Mutations in a nanobody designed against an LpdD-like protein

The target is an LpdD-like chaperone-like domain-containing protein from Oscillospiraceae, or one domain of it: MKHFTHEQMFRGKPITAEITVTDCGVQVGLYGGDKPHIGAVGIAAPDGNITVTQFEGHKEGILCQHWCEELFKAVNCPVVVSAGIHYDNASKEEILQVVEISNVLLGIGIRKLQSI

The starting nanobody, numbered sequentially along its chain, is: EVQLVESGGRLVRTGGSLRLSCAASGRTSSIILYGWFRQAPGKEREVVAAILVIVDDTWHADFVKGRFTISRDNAKNTVYLQMNSLKPEDTAVYYCAAGWGPAPYEDYSYWGQGTQVTVSS

Here is the predicted structure of the unmutated complex.
């Protein structure tokens, strides 16, 4: 069982991906900002079907969906992603930058998974 | 995967109007960016308009500003390009594209097959 952690700074706070790899399964915590939390959880089942539970008032479900899709393509194994990223008073542009950082962290995670 | 199907391209006269449609299907829930591109024979493909659905914002290239409008129908998973005041130089194959990233020029992972628009004198 292997563990990876990587992050990128934004507005003085990190956005962190914590990844645990089992024999056939990937678990991800994607957290950051002023108030890291759990806003949504995504699950890619063994058949590749993805479901997302998003708590009221949160938007991280789209991140969970995307991470599940890309990770399942990469490993063809079950995936669980929990995510919670919050920056106080984030502008439209800052929200897009958070999405971009999530994309970068996902790419790093996939490259690490492919190296084992 | 995401599939994109364009429709509505046809022959129109200069000064005319046309509305293109792009139907998105498949795993569309993670798409945050839709765009319209065009490519005329012998020219490079260029971005015409984009919509960033996560923040509900639109962008239009300067050469179409005031003439073309991108829009989206959430209920139908359909993106539109309303084209007014058409000119012969608007003649091209128009492509719908979709992606995860926020950059309207470069963050497209999925592409339609295109629909031909021809503007006659």
């Amino acid at each position: 069982m292997k563990h990876f952690t990587h992050e990128q700074m934004f507005r003085g706070k990190p956005i962190t991906a914590e990844i645990t790899v089992t024999d056939c399964g990937v678990q991800v915590g994607l957290y950051g900002g002023d108030k890291p939390h759990i806003g949504a959880v995504g699950i890619a089942a063994p058949d590749g079907n993805i479901t997302v539970t998003q708590f009221e008032g949160h938007k991280e479900g789209i991140l969970c969906q995307h991470w599940c899709e890309e990770l399942f393509k990469a490993v063809n194994c079950p995936v669980v992603v929990s995510a919670g990223i919050h920056y106080d008073n984030a502008s439209k542009e800052e929200i897009l930058q958070v999405v971009e950082i999530s994309n970068v962290l996902l790419g790093i995670g996939i490259r690490k998974l492919q190296s084992i | 995967e995401v599939q994109l199907v364009e429709s509505g391209g046809r022959l129109v006269r200069t000064g005319g109007s046309l509305r293109l449609s792009c139907a998105a299907s498949g795993r569309t829930s993670s798409i945050i960016l839709y765009g319209w591109f065009r490519q005329a024979p012998g020219k490079e493909r260029e971005v015409v308009a984009a919509i960033l659905v996560i923040v509900d914002d639109t962008w239009h290239a300067d050469f179409v500003k005031g003439r073309f409008t991108i829009s989206r129908d959430n209920a139908k998973n359909t993106v539109y390009l309303q084209m007014n005041s058409l000119k012969p130089e608007d003649t091209a194959v128009y492509y719908c594209a979709a992606g995860w990233g926020p950059a309207p020029y470069e963050d497209y992972s999925y592409w339609g097959q295109g629909t031909q628009v021809t503007v006659s004198s």

All structures and binding effects described here are computed predictions, not measurements.

The first mutant, S29->P in the binder's CDR1, comes out behind the starting design in the prediction. Serine lies against target Q65 and hydrogen-bonds to it, whereas the proline mutant cannot be placed reliably. Proline lacks the hydroxyl and restricts the backbone, either of which could unsettle the loop.

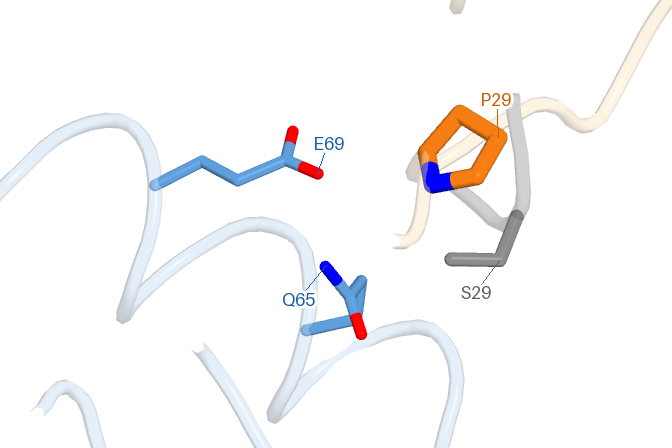
S29->P beside target Q65 and E69, with the old side chain gray, the new one orange and target residues blue. Dashes in these pictures mark polar contacts in a single prediction; a bond that most other predictions lack is treated as absent in the text.

The predicted effect of V55->I in CDR2 is negative. Valine rests on a target helix, against I95, L96 and K92, whose long side chain also offers nonpolar surface. Isoleucine is similarly hydrophobic but yields no dependable pose, suggesting that its extra carbon is hard to accommodate.

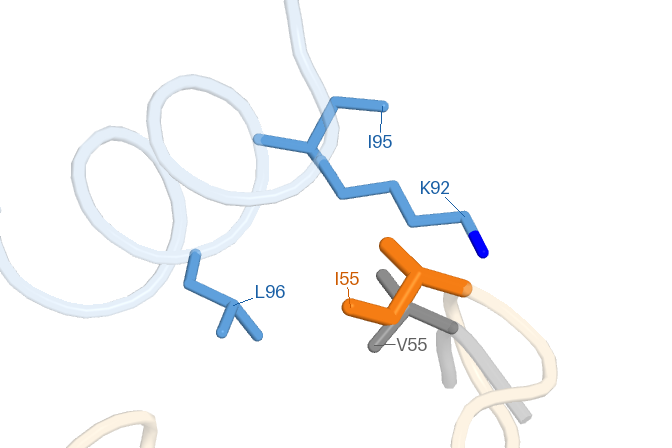
V55->I with target K92, I95 and L96.

W100->H and P102->T, made together in CDR3, come out ahead in the prediction. Tryptophan spreads across target I62, L63, H66, V99 and N103 and hydrogen-bonds to N103. The smaller histidine lies against H66 and has a backbone hydrogen bond with N103. Threonine keeps proline's contacts with target L96 and E100 and adds V99, while binder V55 gains a backbone hydrogen bond with target K92. A less bulky, less rigid loop may seat better, although neither mutation can be credited alone. Both enter the parent sequence, the best design so far, from which each mutant is made.

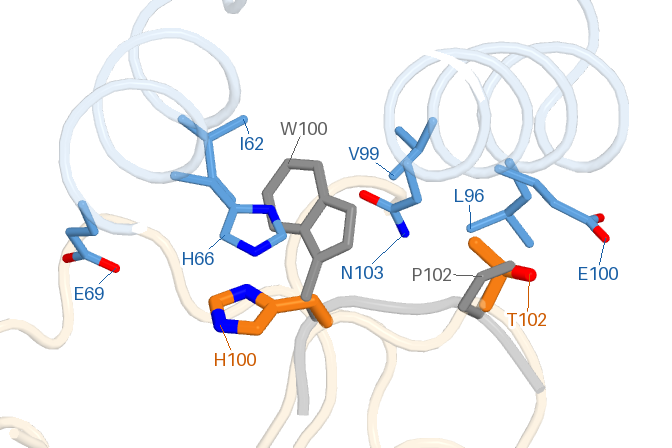
W100->H and P102->T among target I62, H66, E69, L96, V99, E100 and N103.

H100->S has a strongly negative predicted effect. The histidine meets target H66 and N103, but with serine no convincing complex emerges. Since serine could in principle keep a backbone hydrogen bond, the likelier loss is the ring that fills the space beside H66.

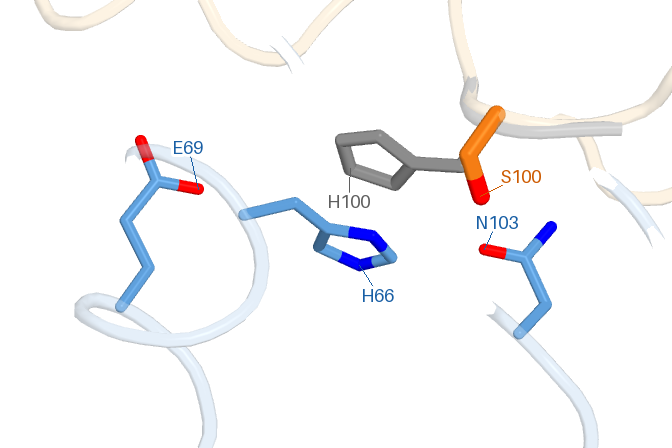
H100->S laid onto the parent's pose, near target H66, E69 and N103.

With S29->G, the binder falls behind the parent sequence in the prediction. Serine's contact with target Q65 gives way to a backbone hydrogen bond with E69, and the binder shifts. Its R27 leaves target G48 and I50 and forms a salt bridge with E70, close to the like charge of K73. Binder T28 gains a backbone hydrogen bond with target E69, and binder S30 loses its contact with Q65. The rearrangement appears to cost more than it returns.

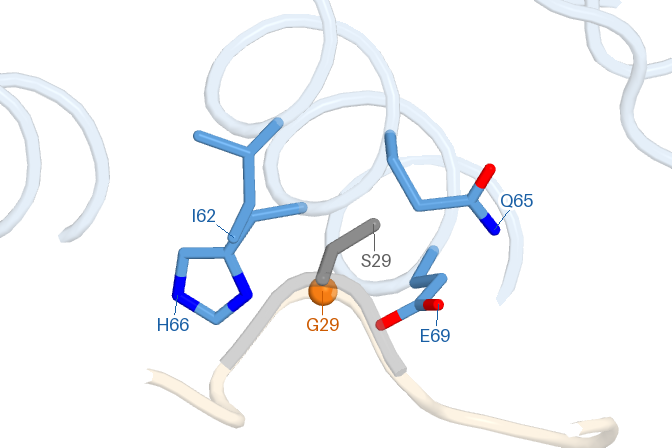
S29->G with target I62, Q65, H66 and E69, the old binder laid onto the new pose.

S29->L comes out about level in the prediction and is not retained. Leucine keeps the contact with target Q65 and also reaches target V52. There seems to be room for a longer side chain, but the added nonpolar contact brings no evident benefit.

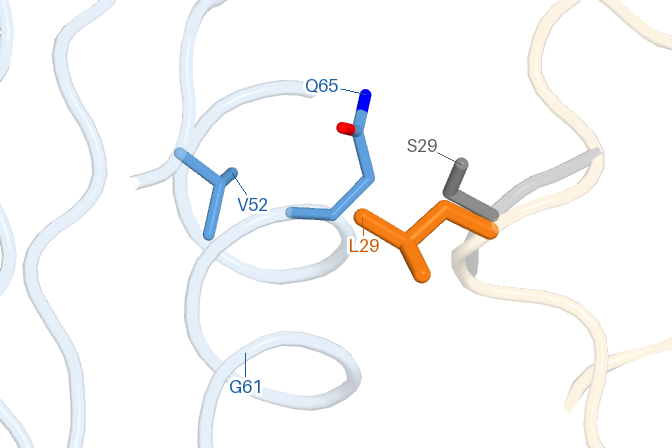
S29->L near target V52, G61 and Q65.

For E106->T in CDR3, the predicted effect is positive. Neither residue touches the target consistently, so direct contacts do not explain the result. Binder T102 does gain a backbone hydrogen bond with target E100, and removing a negative charge may ease the loop's approach to that acidic residue. T106 joins the parent sequence.

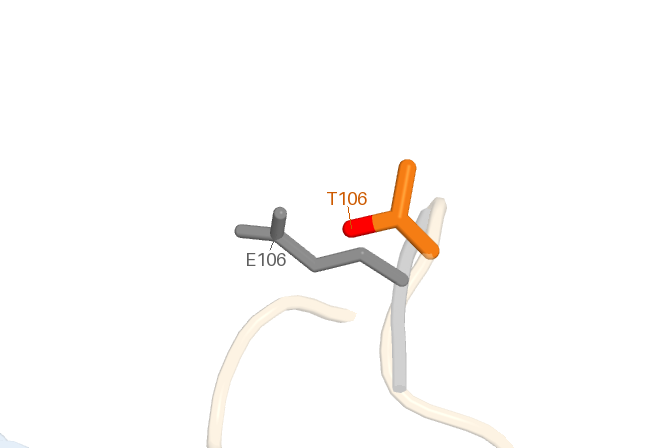
E106->T, with no target residue near enough to be drawn.

R27->Y in CDR1 is roughly neutral in the prediction. Arginine hydrogen-bonds to the backbone of target G48, in a strand, and leans on E69. Tyrosine gives up that bond and lies against I50, Q65 and E69. Broader packing may compensate for the lost polar interaction, and the parent sequence keeps R27.

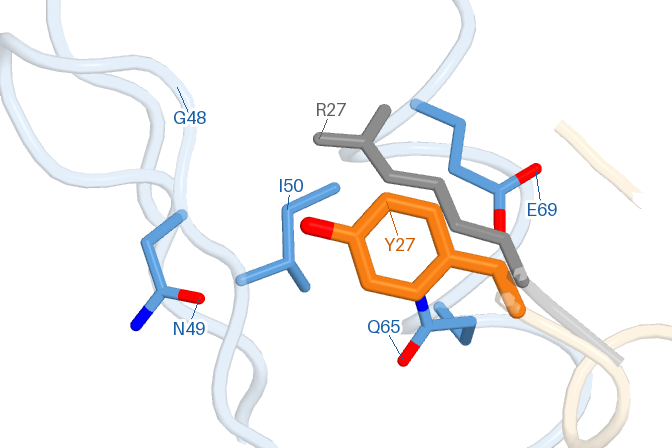
R27->Y with target G48, N49, I50, Q65 and E69.

The mutant combining R27->S, V55->L and A103->S comes out behind in the prediction. S27 loses the bond to target G48 and only grazes E69. L55 meets target K92, I95 and L96 as valine does, and CDR3 position 103 hardly reaches target E100 with either side chain. Shortening R27 is the most visible loss, but a poorer fit of leucine or an effect of S103 cannot be excluded.

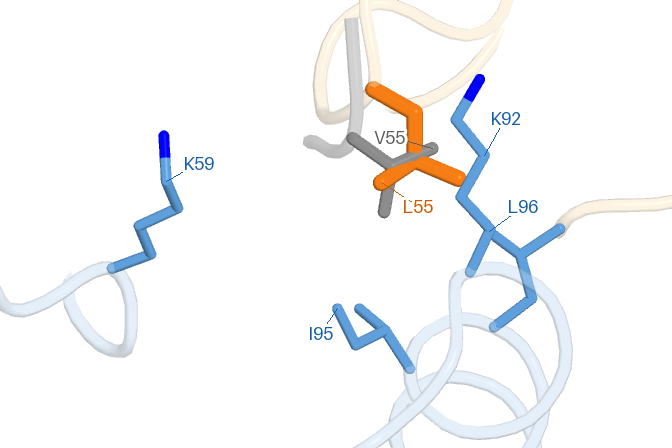
V55->L beside target K59, K92, I95 and L96.

Together, I32->K in CDR1 and V55->A have a large negative predicted effect. In the parent sequence, I32 covers target I62 and V99 while V55 sits against K92, I95 and L96; the mutant has no reliable pose. Placing a charge on nonpolar surface and shrinking a hydrophobic contact are both plausible causes, and this pairing cannot separate them.

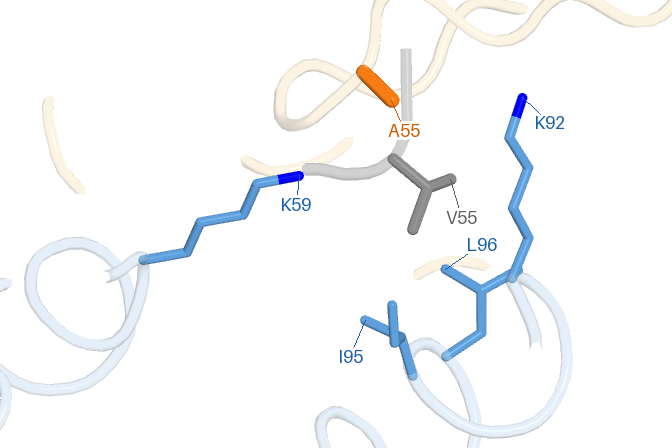
V55->A laid onto the parent's pose, with target K59, K92, I95 and L96.

I54->D in CDR2 leaves the binder far behind in the prediction. Isoleucine contacts target I62 and has a backbone hydrogen bond with K59. Although aspartate might seem a partner for that lysine, the mutant cannot be positioned with confidence. The probable penalty is exchanging hydrophobic packing for a carboxylate that must shed water beside I62.

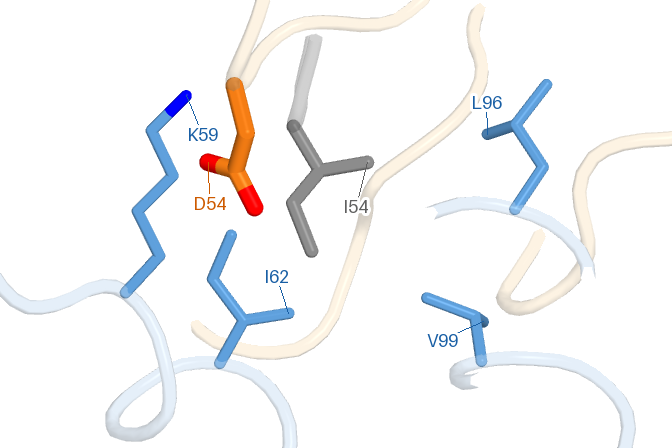
I54->D laid onto the parent's pose, among target K59, I62, L96 and V99.

S29->G, now made in the parent sequence carrying T106, comes out ahead in the prediction and is kept. Serine and glycine alike only brush target I62 and Q65, so the contacts offer no explanation. The earlier glycine mutant, which falls behind, replaces a serine in firmer contact with Q65 and shifts the pose. The effect of this mutation may therefore depend on its background.

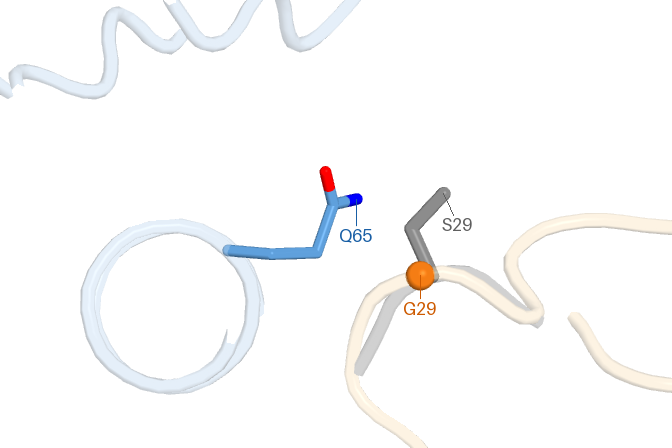
S29->G next to target Q65.

The predicted effect of S30->A with V55->N is strongly negative. S30, in CDR1, nestles against target Q65 and H66 and hydrogen-bonds to E69, which alanine's methyl group cannot do. Asparagine puts a polar amide where valine meets target K92, I95 and L96. No trustworthy pose results, and either mutation could be responsible.

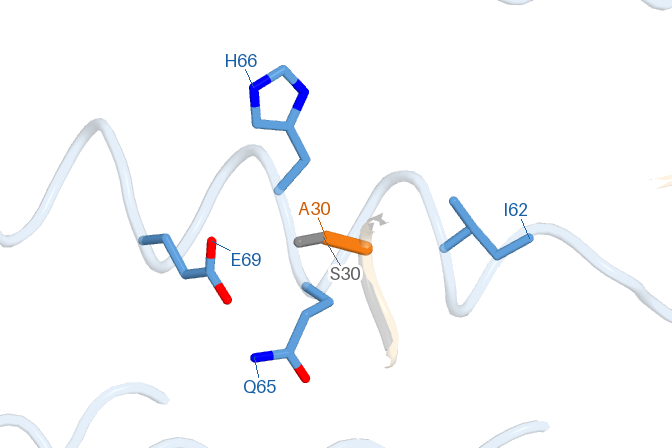
S30->A with target I62, Q65, H66 and E69.

On its own, S30->N comes out far behind in the prediction. Serine's fit against target Q65, H66 and E69 gives way to an uncertain placement of the whole binder. Asparagine can also donate hydrogen bonds, so polarity alone seems insufficient; this spot on the helix probably suits the small size and short reach of serine.

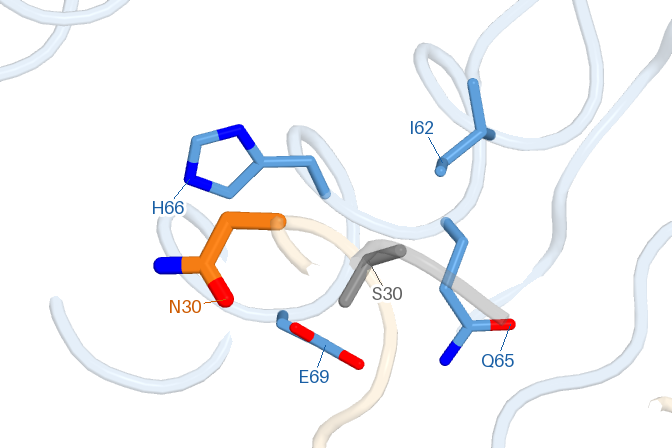
S30->N beside target I62, Q65, H66 and E69.

G29->K, I32->F and L52->F jointly have a positive predicted effect. Lysine settles against target Q65, which glycine scarcely reaches. F32 retains target I62 and V99 and extends to L63 and H66, covering much of the surface that W100 occupies in the starting design. F52, in CDR2, contacts target L96 as leucine does. Meanwhile binder R27 loses its contact with target I50, and binder I54 its backbone hydrogen bond with target K59. Wider aromatic packing may outweigh these losses, though the mutations are not separated here. All three pass into the parent sequence.

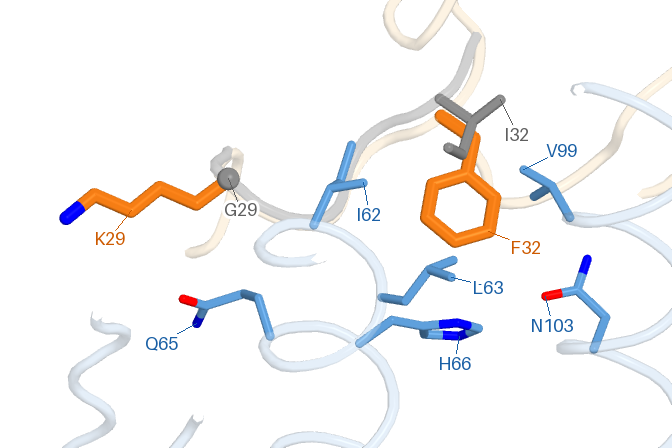
I32->F and G29->K among target I62, L63, Q65, H66, V99 and N103.

The reversion K29->G leaves the prediction essentially unchanged, and K29 stays. Glycine only skims target I62 and Q65, while binder R27 regains target I50. Lysine's packing against Q65 thus appears dispensable, which points to F32, F52 or both as the source of the preceding gain.

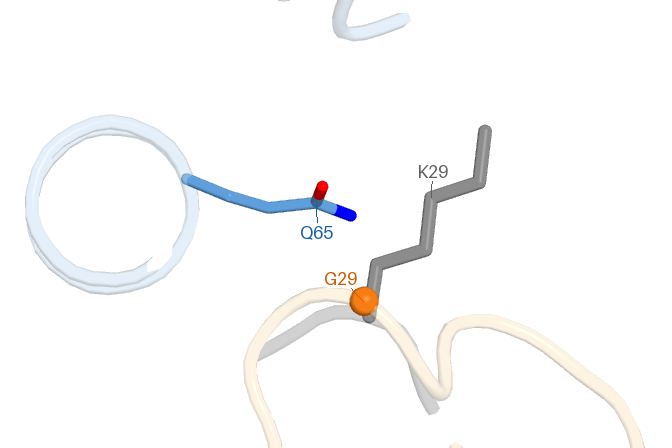
K29->G next to target Q65.

The best design overall carries S29->K, I32->F, L52->F, W100->H, P102->T and E106->T. It comes out far ahead of the starting design in the prediction, with a confidently modelled interface. Its sequence is: EVQLVESGGRLVRTGGSLRLSCAASGRTKSIFLYGWFRQAPGKEREVVAAIFVIVDDTWHADFVKGRFTISRDNAKNTVYLQMNSLKPEDTAVYYCAAGHGTAPYTDYSYWGQGTQVTVSS

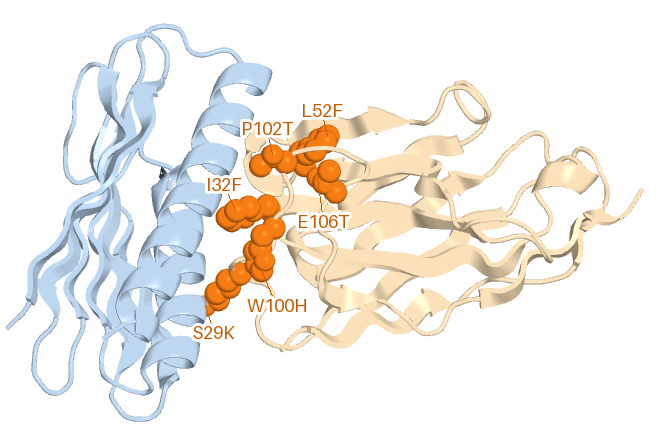
The whole final complex, with the target pale blue, the binder pale orange and side chains that differ from the start as orange spheres.

Against this target, the predictions favor a binder that covers the nonpolar helical surface formed by I62, L63, I95, L96 and V99. Binder F32, F52, I54 and V55 provide that cover, with an aromatic ring preferred at 32, 52 or both, a hydrophobic side chain at 54 and compact valine at 55. Nearby, binder D57 rests against target K92. In CDR3, the favored arrangement is a histidine ring at 100 against target H66 and N103, with threonine at 102 meeting target L96 and V99 and hydrogen-bonding to E100. Neutral threonine is preferred to glutamate at binder position 106, despite making no steady contact.

In CDR1, the predictions favor a small hydroxyl side chain at position 30 for bonding to target E69. Binder position 27 accepts arginine or tyrosine, both large enough to reach the target strand, and position 29 accommodates serine, leucine, lysine and, depending on background, glycine. The single mutations to avoid are those to proline at 29, asparagine at 30, aspartate at 54, isoleucine at 55 and serine at 100. Serine at 27 or 103, alanine at 30, lysine at 32, and leucine, alanine or asparagine at 55 appear only in combinations that fall behind, so their individual predicted costs remain unresolved.